The target was the bacterial ribosomal protein S6--L-glutamate ligase.

Target sequence: MYQLQKAKEIGFNIPNTIVTNNHKQLSEFVSDNANEVIIKPIRQGRIQLSDGVKTIFTNQVGKEVLENLIEYDLTPCIVQNLIQKEYELRITVVGDKVFSAKINSQENENTQTDWRKEKNPFFECYIPQEIENKCIKLLTELNISFGAIDLIKDKNGEYIFLEINPNGQWAWIEMETGLKISEAIINFLTTTE

Starting binder: DDEREFRALQRFAVRARRQLYERLGDDNADEVERRLRRFLRQAARPPASGIDPEEVLDELMNQ

This is the structural model for those sequences.
Amino acid sequence: MYQLQKAKEIGFNIPNTIVTNNHKQLSEFVSDNANEVIIKPIRQGRIQLSDGVKTIFTNQVGKEVLENLIEYDLTPCIVQNLIQKEYELRITVVGDKVFSAKINSQENENTQTDWRKEKNPFFECYIPQEIENKCIKLLTELNISFGAIDLIKDKNGEYIFLEINPNGQWAWIEMETGLKISEAIINFLTTTE
Amino acid sequence: DDEREFRALQRFAVRARRQLYERLGDDNADEVERRLRRFLRQAARPPASGIDPEEVLDELMNQ
Repeated sequence: MYQLQKAKEIGFNIPNTIVTNNHKQLSEFVSDNANEVIIKPIRQGRIQLSDGVKTIFTNQVGKEVLENLIEYDLTPCIVQNLIQKEYELRITVVGDKVFSAKINSQENENTQTDWRKEKNPFFECYIPQEIENKCIKLLTELNISFGAIDLIKDKNGEYIFLEINPNGQWAWIEMETGLKISEAIINFLTTTE
Repeated sequence: DDEREFRALQRFAVRARRQLYERLGDDNADEVERRLRRFLRQAARPPASGIDPEEVLDELMNQ
């Protein structure tokens, strides 16, 4: 949750988010968010159900599943409202250089849930300078020089911060888009101690 | 695909090593190797659980 809080302080829009293992808090959050949420495990999460323990991944969760959870202890999870996305973005930052790629999951039905399972979902795109500046500032505030930021552009045209990974998967993005990320990394390595 | 990412990192490692040598000079081979290894250690993902990260790094560098 630290990265979400830091992103919000910088001025990013973030999803409505709670971290809870409390069934009442979960039910109230779901109701406040039109019964549409996603649940993210803090680690590889497990949910104990009447028929055993289940491992979960990031999933869109409907009302019926949430009602069945009422009888079980939950492992602490991150719960967020479901964002109606136009598309997802992967922003790779190297020092002060920003490389923006959109993930065209809406165009390919097989990638709407998990883009990692499809062929070439990446396309170069522009983002507003304001968003680029926030991305750079976020890395500075986290004291890292390289990272990948996941954003959503929602149906209203707003950019929503999801997460930042300092280990981003940039090489595949460069192969698919032609973005010169590796060149920026090499320049960074040659000019910094 | 983890295999595609690993191979792309290998191609990057070869290219980056060459360019770092060109910029820093052959006499700075240890510095070239140190900077590249530090970056790759952050970027590389272990192909499977339990693998020593230094073994993965050596594989990337020795194509």

Nothing was tested at the bench, so all structures and effects on binding are predictions from a model.

## Variant 1: L9I/L20K

In the binder's first helix, L9 rested against target W170, and L20 against target L189 and T190. With L9I/L20K swapped in, the predicted binder ended up far weaker, and the starting design remained the template. The model found no reliable placement for the variant. A charged lysine probably suited the patch around L189 poorly, but isoleucine's branching near the backbone could also have hurt.

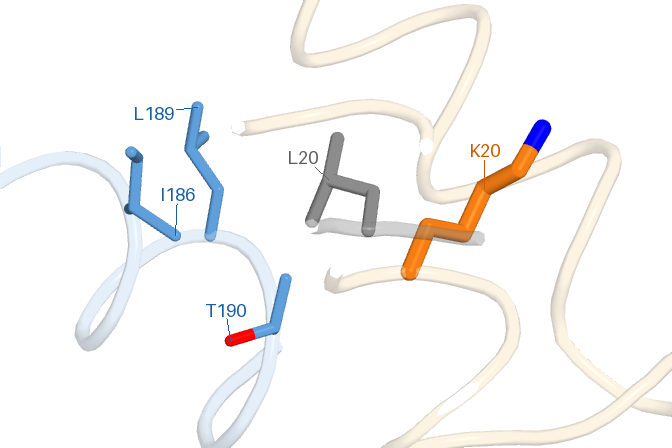
L20K beside target I186, L189 and T190, with the old side chain in gray, the new one in orange and target residues in blue. In every panel, a dashed line is a polar contact in that particular model; the discussion ignores those that don't recur across predictions.

## Variant 2: R23Q

Binder R23, further along the first helix, lay against target T190 and hydrogen-bonded to it. The predicted consequence of R23Q for complex formation was a loss, and it was dropped. No dependable pose emerged. Glutamine can form hydrogen bonds too, but it may have been too short to take over from arginine.

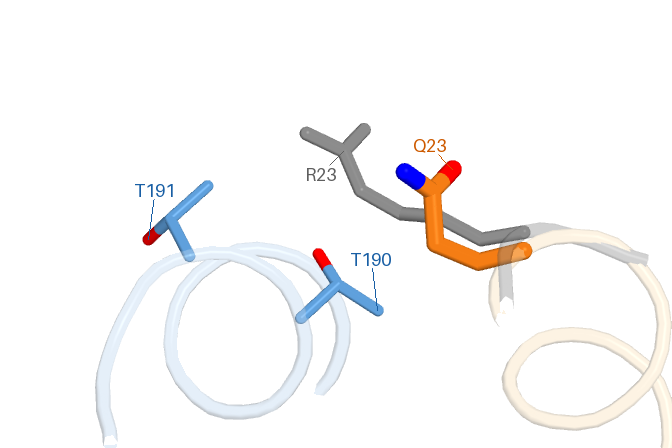
R23Q, laid onto the template's pose, near target T190 and T191.

## Variant 3: R11D

R11, in the binder's first helix, had no lasting contact with the target. With R11D, the target was expected to be held about equally tightly, so the template stayed unchanged. The aspartate made no lasting contact either, which probably explained why reversing the charge was tolerated. Elsewhere, binder R34 gained a salt bridge to target E193, without evident benefit.

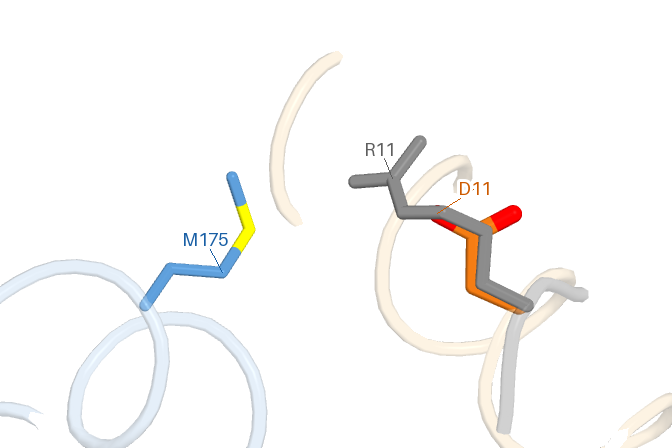
R11D with target M175.

## Variant 4: L9F

This replacement changed only binder L9, the leucine against target W170. With L9F, the design ranked below the template in predicted binding and was set aside. Its position on the target was uncertain. Phenylalanine preserved the hydrophobic character, so the trouble may have been shape, with too little room for a rigid ring beside the tryptophan.

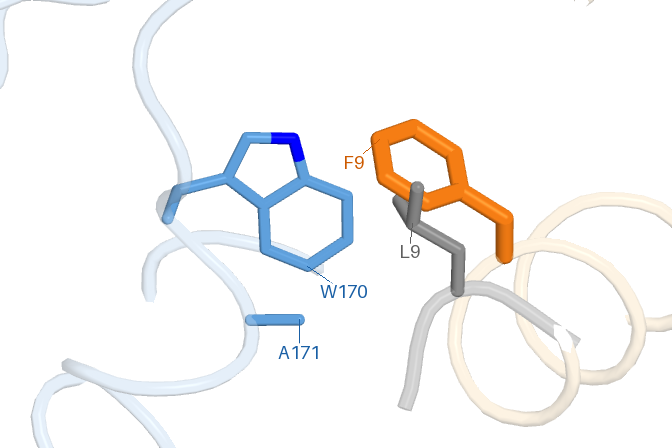
L9F next to target W170 and A171.

## Variant 5: R15L/R35Q

Binder R15, in the first helix, hydrogen-bonded to target S182, while R35, in the second, bonded to the backbone of target L189 and T192. Swapping in R15L/R35Q gave a weaker predicted binder, which was not kept. The model could not settle on a complex. Leucine has no side-chain hydrogen-bond donor, and glutamine has less reach than arginine, so either replacement could have removed a useful link.

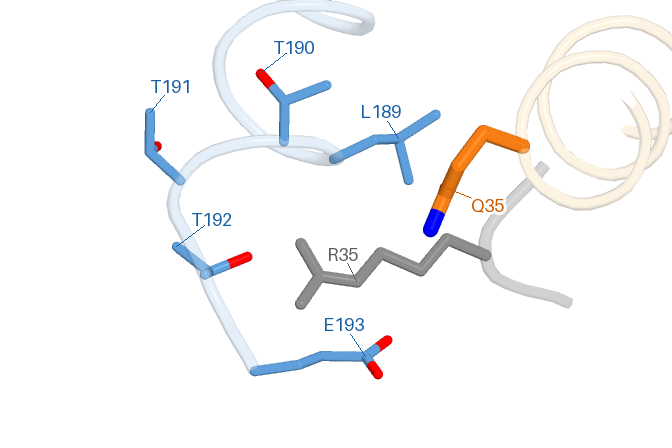
R35Q beside the target stretch from L189 to E193.

## Variant 6: F12Q

From the binder's first helix, F12 nestled among target W170, S182, I185 and I186. The computed effect of F12Q on complex formation was a large loss, and the phenylalanine stayed. The variant had no reliable binding pose. That site was mostly nonpolar, and a polar amide was probably a poor substitute for the ring that covered it.

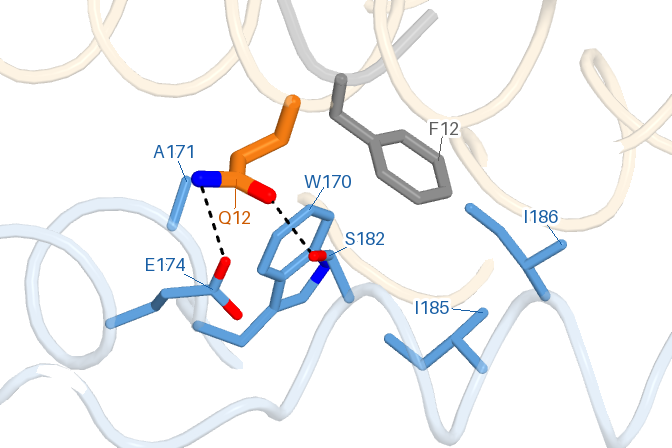
F12Q among target W170, A171, E174, S182, I185 and I186.

## Variant 7: R45T

R45, in the loop after the binder's second helix, only grazed target N167 and Q169. R45T was predicted to hold the target about as tightly as the template did, and it was not adopted. The threonine still brushed N167. Such marginal contacts apparently needed neither arginine's length nor its charge.

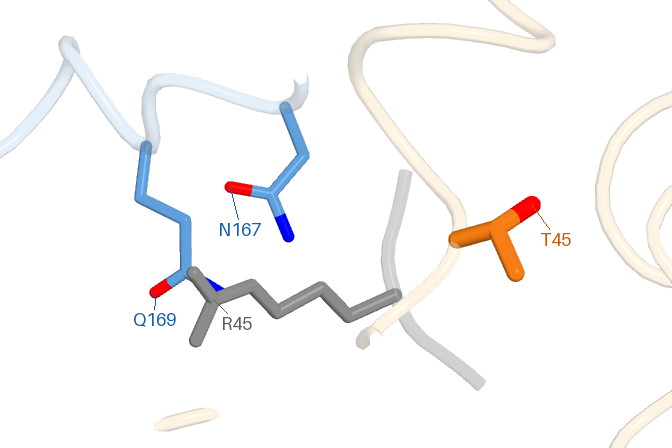
R45T near target N167 and Q169.

## Variant 8: F39Y

F39, in the binder's second helix, sat against target F146, W170, I185 and L189. F39Y placed the design below the template as a predicted binder, so it was discarded.

The tyrosine kept the other contacts but lost F146, and the binder shifted. Binder A43 came against target W170, while binder R4 left target W172 and the hydrogen bonds from binder R15 to target S182 and binder R23 to target T190 disappeared. The added hydroxyl was probably hard to accommodate in such hydrophobic surroundings.

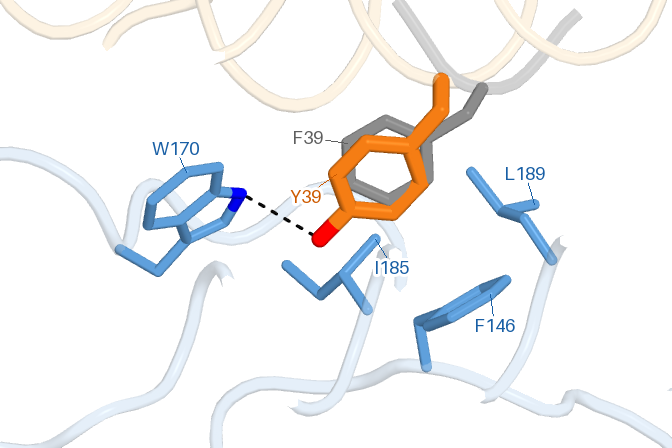
F39Y among target F146, W170, I185 and L189.

## Variant 9: A16N

Binder A16, one helical turn beyond F12, touched target I186. With A16N in place, the modelled binder came out far weaker, and the alanine was retained. No trustworthy pose was found. Asparagine is larger, more polar and less suited to helices, and it may have crowded a spot where the helix closely approached the target.

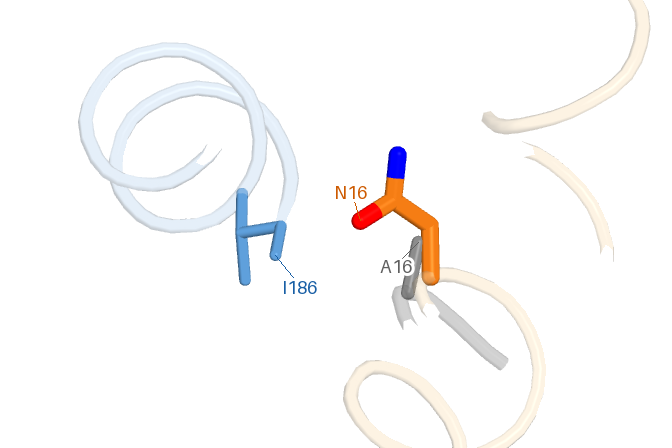
A16N facing target I186.

## Variant 10: A43M

A43, at the end of the binder's second helix, made only glancing contact with target N167 and W170. For complex formation, A43M brought a predicted gain, and this variant became the template.

The methionine settled against target F146, N167 and W170. In addition, binder D2 gained a hydrogen bond to target Q169, and binder E5 gained bonds to the backbone of target W170 and A171. The long, flexible, nonpolar side chain probably filled space by the aromatic rings that alanine had left empty.

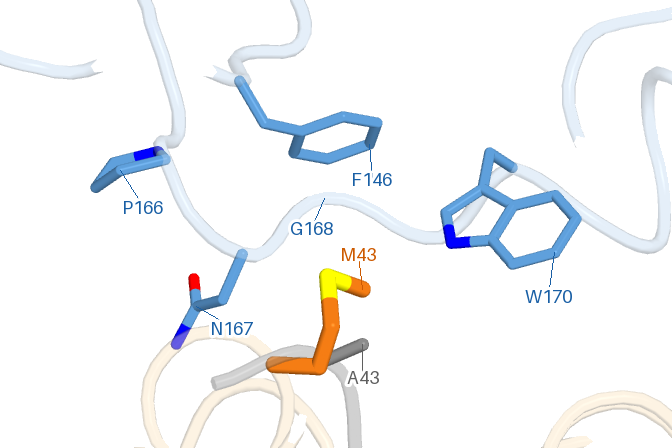
A43M with target F146, P166, N167, G168 and W170.

## Variant 11: A13M

A13, in the binder's first helix, had no persistent contact with the target. With A13M added, the target was expected to be held far more weakly, and the A43M template stood.

The methionine did not engage the target either. Binder R23 gained a hydrogen bond to the backbone of target T190, but the recently acquired bonds from binder D2 and E5 were lost. Contacts at position 13 did not explain the result, though the extra bulk may have disturbed the binder's own packing.

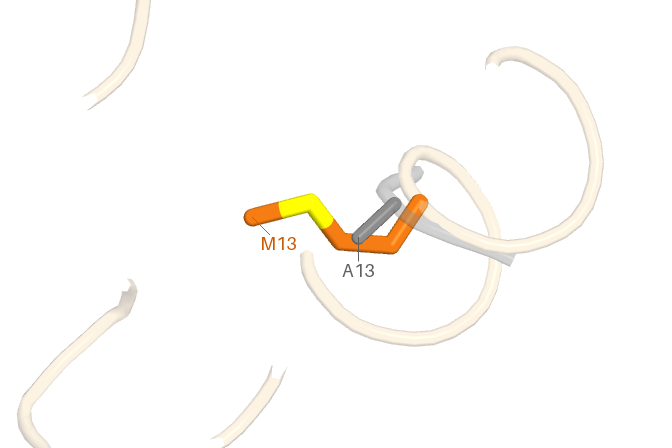
A13M, with no target residue close enough to be drawn.

## Variant 12: F12V

Binder F12, lying among target W170, S182, I185 and I186, was replaced with valine. In predicted binding, F12V ranked below the template and was not carried forward.

The valine lost I186 but touched the rest, and the binder moved. Binder A16 traded target I186 for L189, binder L20 lost L189, and binder R15 lost its bond to target S182. New contacts, from binder A8 to target W170 and binder R23 to the target T190 backbone, did not compensate. Valine was suitably nonpolar but probably too small to fill the site.

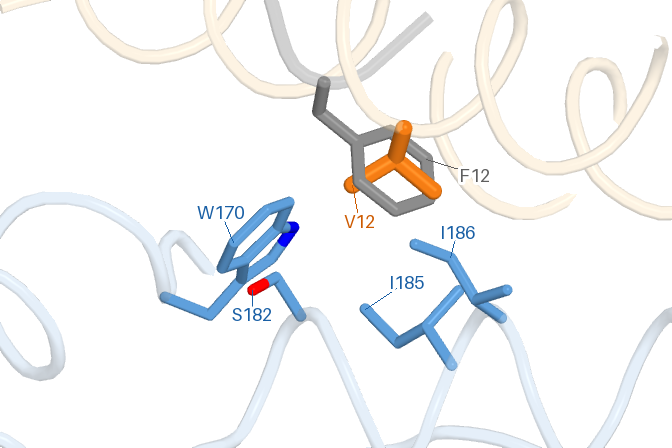
F12V among target W170, S182, I185 and I186.

## Variant 13: L20N/F39I

In this template, binder L20 contacted target L189 and T190, and binder F39 contacted target F146, I185 and L189. Swapping in L20N/F39I left a far weaker predicted binder, and both original residues stayed. The model could not place it with any certainty. One replacement introduced polarity and the other removed a ring, so they plausibly eroded the packing around L189, although their shares could not be separated.

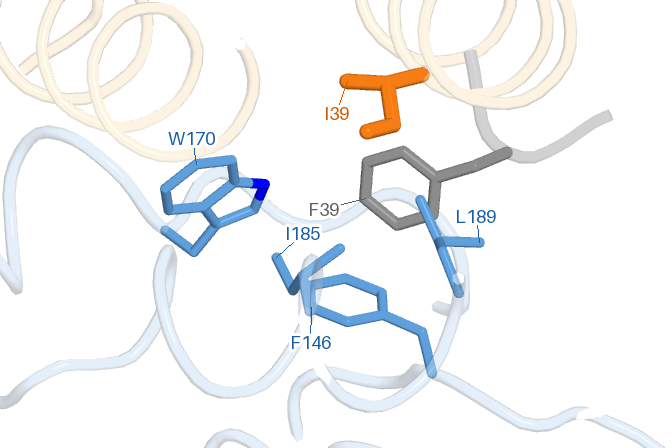
F39I, laid onto the template's pose, among target F146, W170, I185 and L189.

## Variant 14: F12D

Here aspartate took the place of binder F12 against target W170, S182, I185 and I186. The predicted consequence of F12D was a large loss in binding, and the template was unchanged. There was no credible pose, as with glutamine. Burying a charge among nonpolar groups is costly, and the three replacements at this position suggested a need for both size and hydrophobicity.

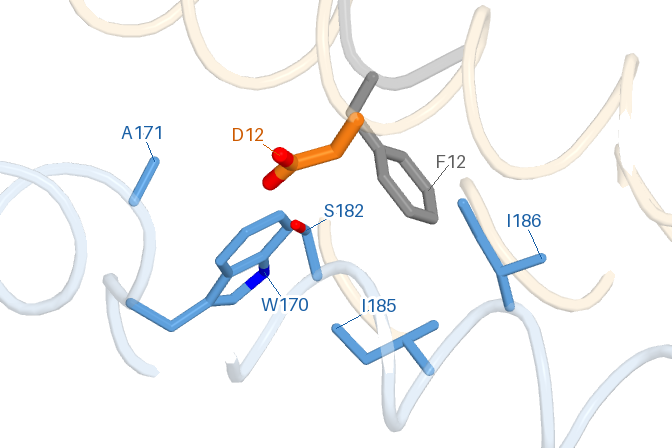
F12D, laid onto the template's pose, among target W170, A171, S182, I185 and I186.

## Variant 15: E5W/R15E

Near the start of the first helix, binder E5 lay against target Q169 and A171 and hydrogen-bonded to the backbone of target W170, A171 and W172. Binder R15 bonded to target S182 and touched I186. With E5W/R15E, the target was predicted to be held more tightly, and both replacements entered the template.

The tryptophan lay along target Q169, W170 and A171 without the former backbone bonds. Binder E15 made no lasting contact, and binder D2 lost its bond to target Q169. Broad aromatic packing may have outweighed the lost hydrogen bonds, but neither replacement was tested alone.

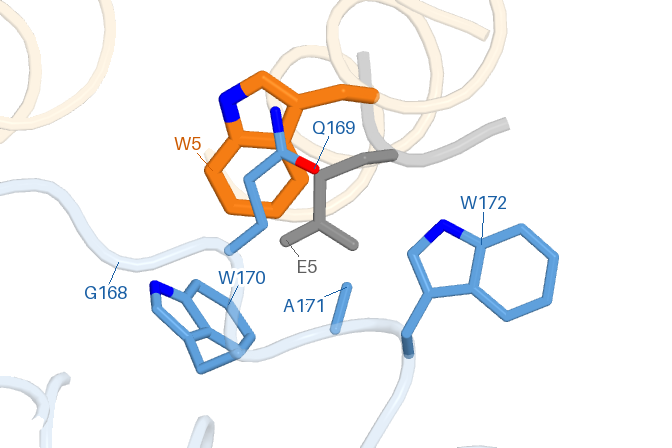
E5W along the target stretch from G168 to W172.

## Variant 16: A44L

A44, in the loop just after the binder's second helix, had no stable contact with the target. A44L lifted the design above the template as a predicted binder and was kept. The leucine only skimmed target N167, too light a contact to explain the gain.

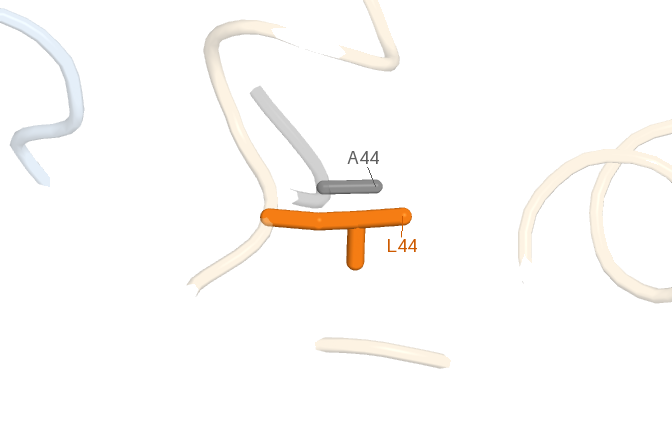
A44L, with no target residue close enough to be drawn.

## The final design

The best design combined E5W/R15E/A43M/A44L. It was predicted to bind far better than the starting design, with a confidently modelled interface.

Final binder: DDERWFRALQRFAVEARRQLYERLGDDNADEVERRLRRFLRQMLRPPASGIDPEEVLDELMNQ

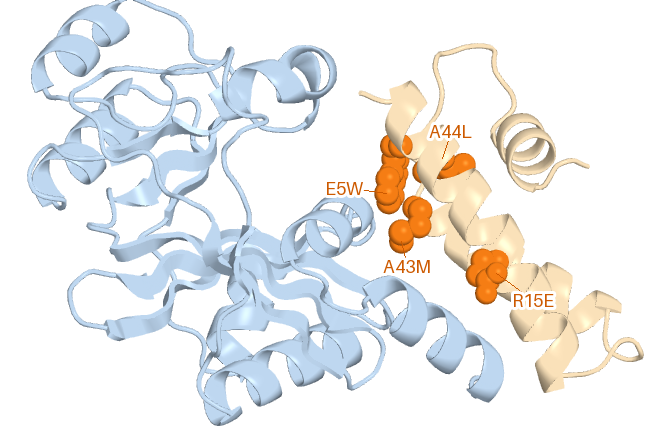
The whole final complex, with the target in pale blue, the binder in pale orange and the side chains that differ from the start as orange spheres.

## What the predictions favored

The predictions favored a hydrophobic core covering target F146, W170, I185, I186 and L189. It was best served by phenylalanines at binder positions 12 and 39, a small alanine at 16 and methionine at 43, reaching F146. Leucine remained preferable to phenylalanine at 9. Leucine also persisted at 20, although it was only ever replaced alongside another residue.

At one edge, the favored design had binder W5 spread over target Q169 to W172. At the other, it used long hydrogen-bond donors, with binder R23 reaching target N187 and binder R35 the backbone of target L189, T190 and T192. Leucine was preferred to alanine at binder position 44 for unclear reasons, while positions 11 and 45 tolerated the replacements tried.

In the binder, the predictions argued against a small, polar or charged residue at 12, a hydroxyl on the ring at 39, asparagine at 16, glutamine in place of R23, and added bulk at 13, even though that position did not touch the target.